An arginine on a helix of bacterial 6-carboxy-5,6,7,8-tetrahydropterin synthase reaches out to hydrogen-bond with the backbone of a designed minibinder. Around it lies a site built of charged helical faces, an exposed strand edge and a leucine-rich patch. Structures and binding effects alike are computed here, and nothing has been measured.

Target sequence: MAAYRVVVEKDYLVFAAGHFITYGDQCEGLHGHNYRARVEVEGELDENSYVFDFVTLKRIMRRLVDEIDHKMLLPLDNPFLELREANGEVEVRYRDRRYVFPRDDVVLLPIPNTTAEMLATYLAGRLKAELAQHGKGNLTALAVEVEESFGQSAWYREPLKP

Starting binder, 94 residues: GLDVIKMLRELHKYVKEKAPELGAFAITLEEDGKNSILIKIGPFPKKFAERLKELAEEFLEEKYGKYAYRVEAKYNEKKDGYQVLIFIDKEPKN

That arginine is the target's R126, and its partner is binder P43. The binder's first helix rests on target L76 and L83, while its first strand pairs, through I27, with the backbone of target L108. Each candidate mutates the incumbent, the best binder so far, and is compared with it.

F48→N, in the binder's second helix, is expected to enhance affinity. The phenylalanine lies against target A129, whereas the asparagine only grazes A129 and Q133. A small polar group may suit this exposed edge better than an aromatic ring, although the contacts alone do not explain the gain. This candidate becomes the incumbent.

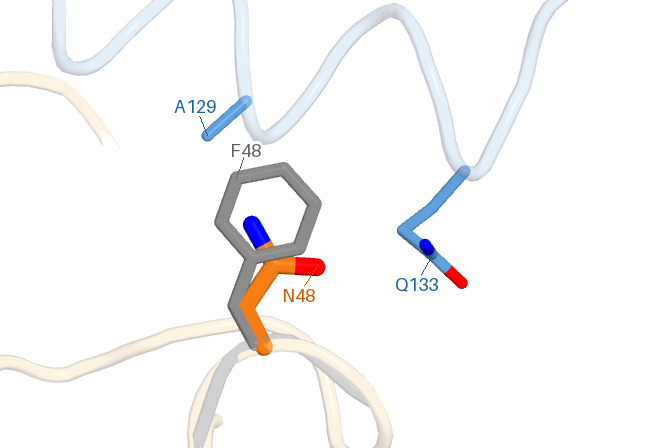
F48→N beside target A129 and Q133, with the old side chain in gray, the new one in orange and target residues in blue. Dashes in these pictures mark polar contacts in a single prediction; a bond that most other predictions lack is treated as absent in the text.

Together, L29→Y in the first strand and D80→V in the fourth are predicted to destabilize the complex severely. In the incumbent, L29 packs against target E85 and R103, and D80 forms a salt bridge with target R63. The candidate cannot be placed reliably on the target, so its contacts are unknown. Crowding by tyrosine and loss of the acid are both plausible causes, and the pair is discarded.

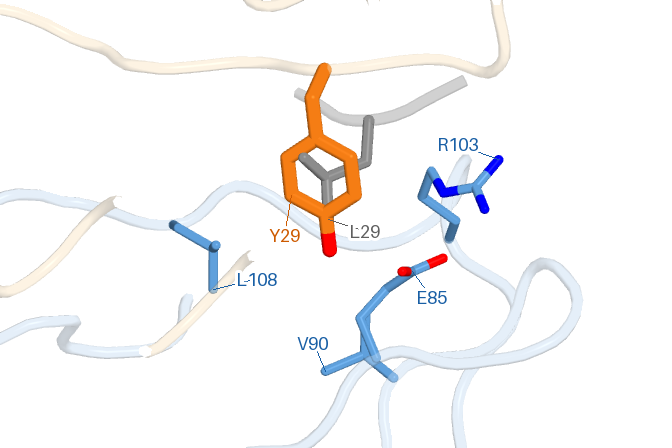
L29→Y with target E85, V90, R103 and L108.

With A26→Y, also in the first strand, the modelled interface deteriorates sharply. Alanine sits within light reach of target E67, V107, L108, L109, Y122 and R126, while tyrosine presses on E67 and V107. So enclosed a position probably has no room for a ring, and alanine stays.

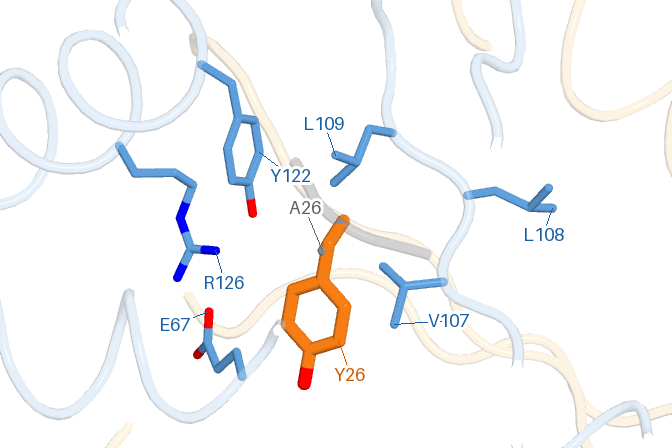
A26→Y among target E67, V107, L108, L109, Y122 and R126.

The next candidate combines E31→K in the first strand with P43→T in a loop, and is predicted to stabilize the complex. Residue 31 merely brushes target R103 in either form. Proline at 43 packs on target E67; threonine keeps that contact and the backbone bond to R126, adding side-chain hydrogen bonds to target R63 and E67 and a backbone bond to E67. Binder D80 loses its salt bridge to R63. The new bonds are a likely source of the gain, but this comparison cannot separate the mutations. Both are carried forward.

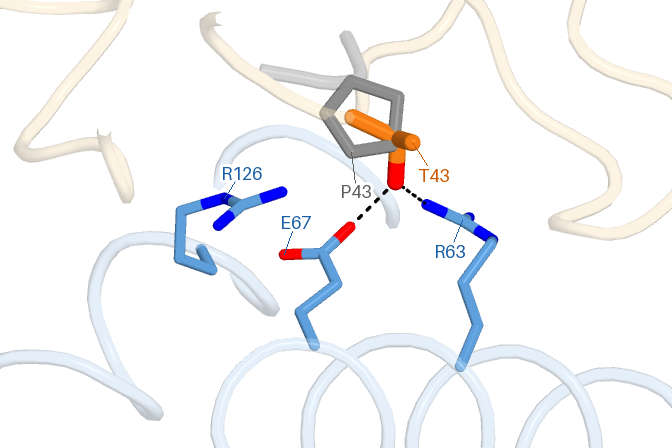
P43→T with target R63, E67 and R126.

T28→F leaves predicted affinity about where it was. Threonine at this first-strand position packs on target V107, and phenylalanine extends the contact to target E67 and K71. Laying a ring against charged side chains apparently earns little, and the incumbent stands.

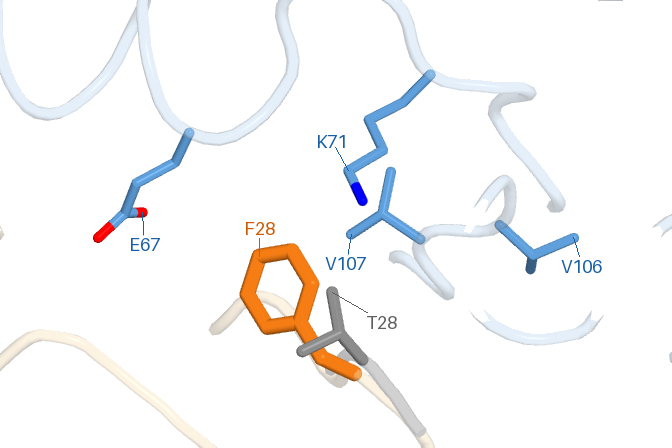
T28→F near target E67, K71, V106 and V107.

The modelled interface improves with K90→Y, in a loop near the binder's C-terminus. Lysine forms a salt bridge with target E85 but brings its positive charge close to target R103. Tyrosine packs on E85 and hydrogen-bonds to both, so its neutral hydroxyl seems the better partner for neighbours of opposite charge. Elsewhere in the binder, N48 settles against target Q133 and I27 loses its packing on target L108. Y90 joins the incumbent.

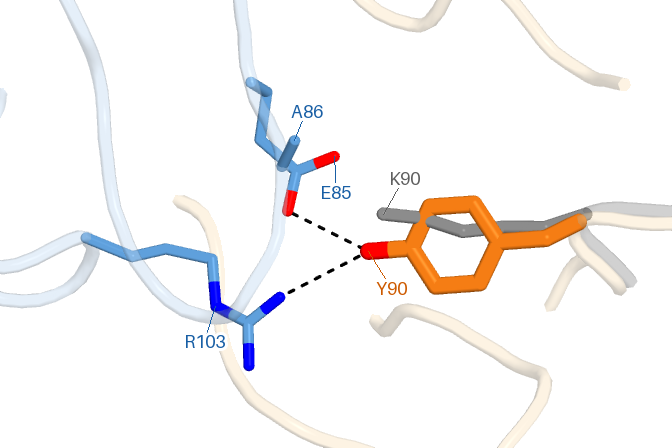
K90→Y with target E85, A86 and R103.

No appreciable change in affinity is expected from E30→Q, in the first strand. The glutamate only skims target R103, and the glutamine skims R103 and D104. The charge appears to matter little at such a distance, and E30 is retained.

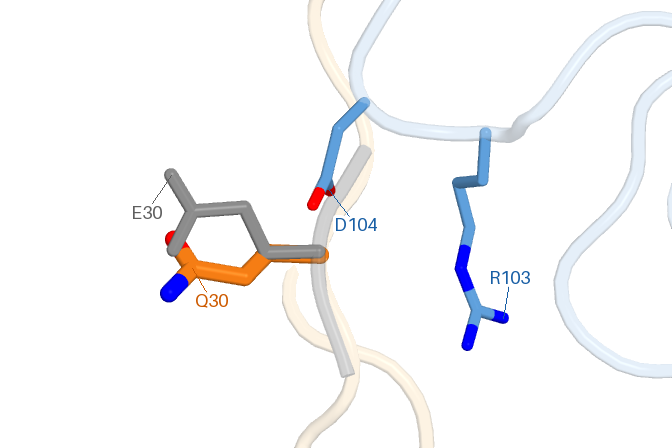
E30→Q near target R103 and D104.

T43→W is expected to reduce affinity. Tryptophan packs on target R63 and E67 and preserves the backbone bond to R126, but gives up threonine's hydrogen bonds to R63 and E67. Bulk seems a poor substitute for polar pairing here, even though contacts appear elsewhere, including a bond from binder H12 to target D77. Threonine stays.

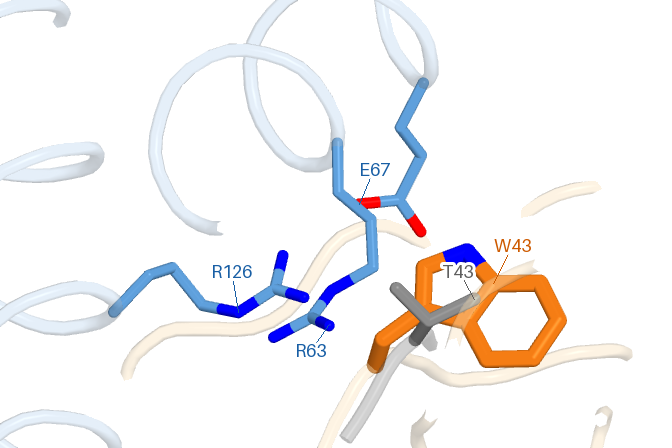
T43→W against target R63, E67 and R126.

Under L29→I the modelled interface holds steady. Leucine now packs on target R103, and isoleucine touches both R103 and E85. Either aliphatic shape seems to serve at this strand position, and the incumbent keeps leucine.

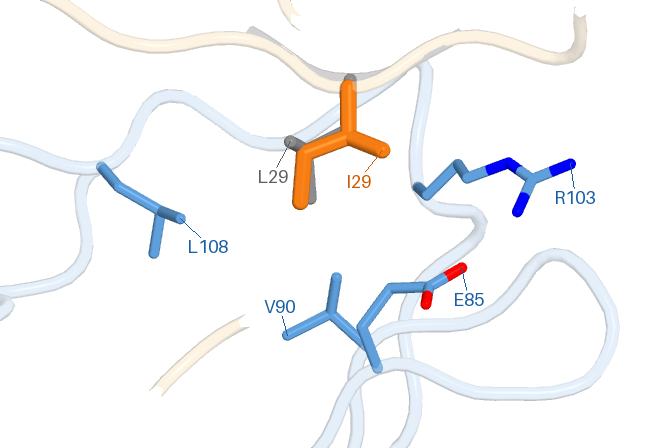
L29→I with target E85, V90, R103 and L108.

The reversion T43→P is predicted to destabilize the complex. Proline packs on target E67 and retains the backbone bond to R126, but it has neither a hydroxyl nor a backbone NH, and the hydrogen bonds to target R63 and E67 disappear. Because binder K31 remains in place, this candidate isolates the value of threonine, which is kept.

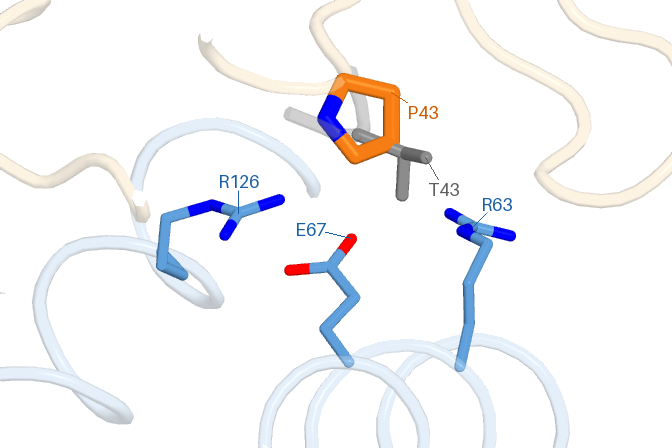
T43→P with target R63, E67 and R126.

With Y90→G, the modelled interface deteriorates. Tyrosine's hydrogen bonds to target E85 and R103 vanish, and glycine makes no lasting contact. Glycine lacks a positive charge too, so avoiding repulsion from R103 is evidently not enough. The tyrosine probably contributes through its own bonds and packing, and it remains.

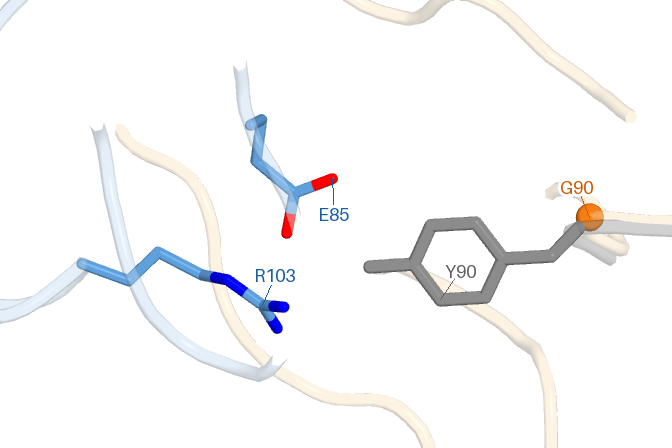
Y90→G beside target E85 and R103.

N48→S is predicted to leave the complex about as stable as before. By now the asparagine both packs on target Q133 and hydrogen-bonds to it; serine keeps only the bond. This supports the idea that a small polar residue suffices at this helix position. N48 is retained.

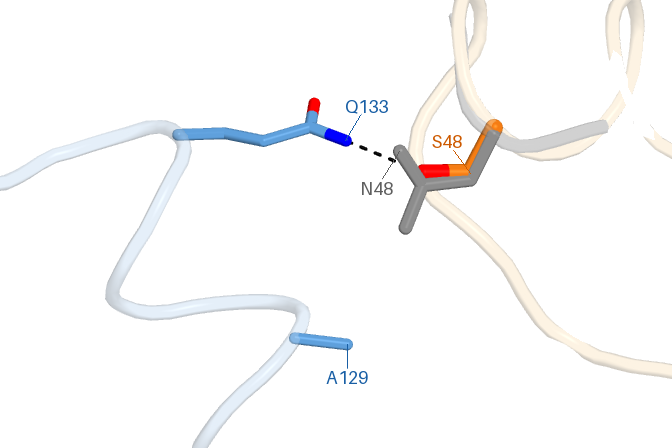
N48→S near target A129 and Q133.

Expected affinity is essentially unchanged by L22→H, in the loop after the binder's first helix. Leucine scarcely reaches target A129, and histidine finds no steady partner. The position appears peripheral, and the mutation is not adopted.

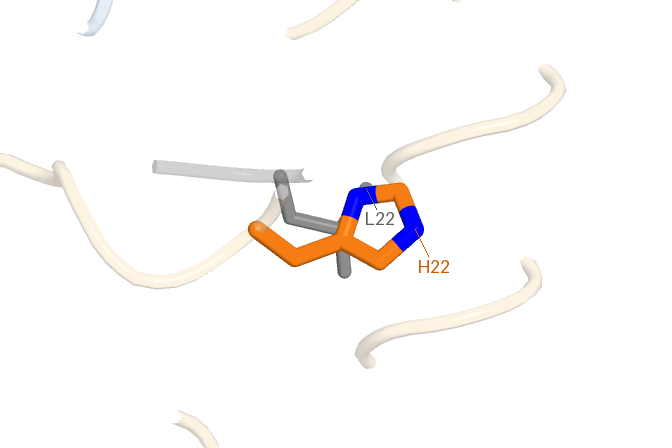
L22→H, with no target residue close enough to be drawn.

I5→M, in the first helix, neither improves nor worsens the modelled interface appreciably. Isoleucine packs on target L83 and R84, and the longer methionine also reaches target E85, V90 and L108. The cost of ordering a flexible side chain may offset the wider contact. Isoleucine stays.

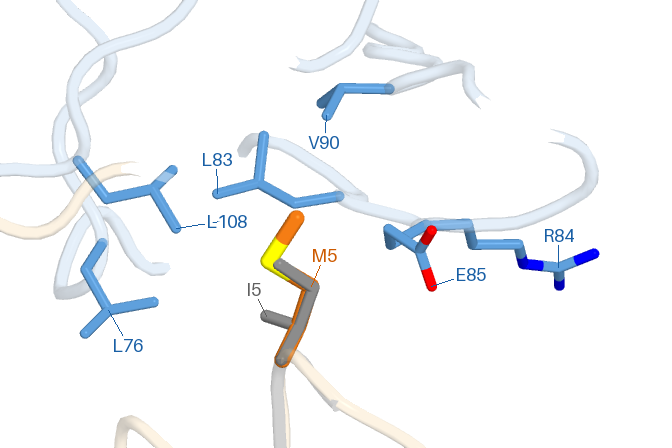
I5→M among target L76, L83, R84, E85, V90 and L108.

R9→L in the first helix, paired with K79→E in a loop, is expected to reduce affinity greatly. Arginine packs on target L76 and hydrogen-bonds to its backbone; leucine packs on L76 and D77 but cannot make that bond. Lysine at 79 hardly meets target R63, while the glutamate gains a backbone bond to R63 and places its negative charge near target E67. Binder A26 also loses its backbone bond to target Y122. Lost hydrogen bonds, repulsion or both could be responsible, and neither mutation is kept.

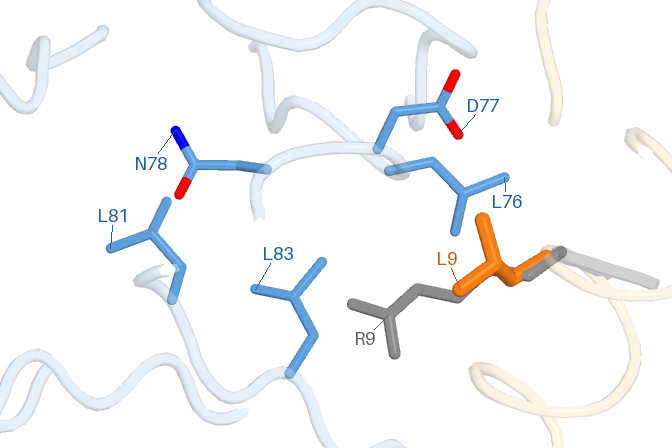
R9→L with target L76, D77, N78, L81 and L83.

G23→A, in the loop leading into the first strand, is predicted to stabilize the complex. Glycine has no steady contact, and alanine just grazes target P110. Binder A24 shifts from P110 onto target G125 and R126, and H12 bonds to target D77, but the same changes accompany the neutral L22→H, so they hardly explain the gain. Alanine may instead stiffen the loop in a useful shape. It is carried forward.

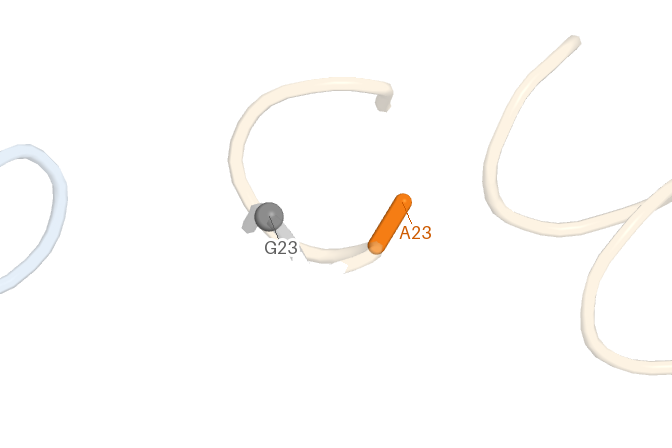
G23→A, with no target residue near enough to be shown.

This candidate is the best overall, carrying G23→A, E31→K, P43→T, F48→N and K90→Y. It is modelled with confidence and expected to bind far more strongly than the starting design.

Final binder: GLDVIKMLRELHKYVKEKAPELAAFAITLEKDGKNSILIKIGTFPKKNAERLKELAEEFLEEKYGKYAYRVEAKYNEKKDGYQVLIFIDYEPKN

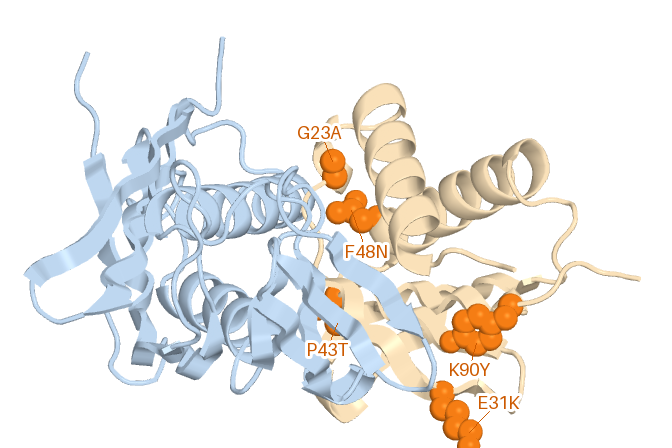
The final complex, with the target in pale blue, the binder in pale orange and side chains that differ from the start as orange spheres.

Against this target, the predictions favor neutral hydrogen-bonding side chains where opposite charges meet: threonine at binder position 43 for target R63 and E67, and tyrosine at 90 for target E85 and R103. They also favor a small polar residue at 48, facing target Q133, and alanine over glycine at 23.

The rest of the modelled interface rests on the binder's first helix and first strand. Aliphatic residues at 5 and 8 cover target L83 and L76, while R9 and H12 bond to the target's L76 backbone and D77. The backbones of binder A26 and I27 engage target Y122 and L108, with leucine or isoleucine at 29 against target R103.

The predictions argue against a large ring at binder position 26, tryptophan or proline at 43, and lysine or glycine at 90. They also disfavor L29→Y with D80→V, and R9→L with K79→E, though only as pairs. Broader packing at 5 or 28 brings no predicted benefit, so matching the target's polar groups appears to matter more than covering more of its surface.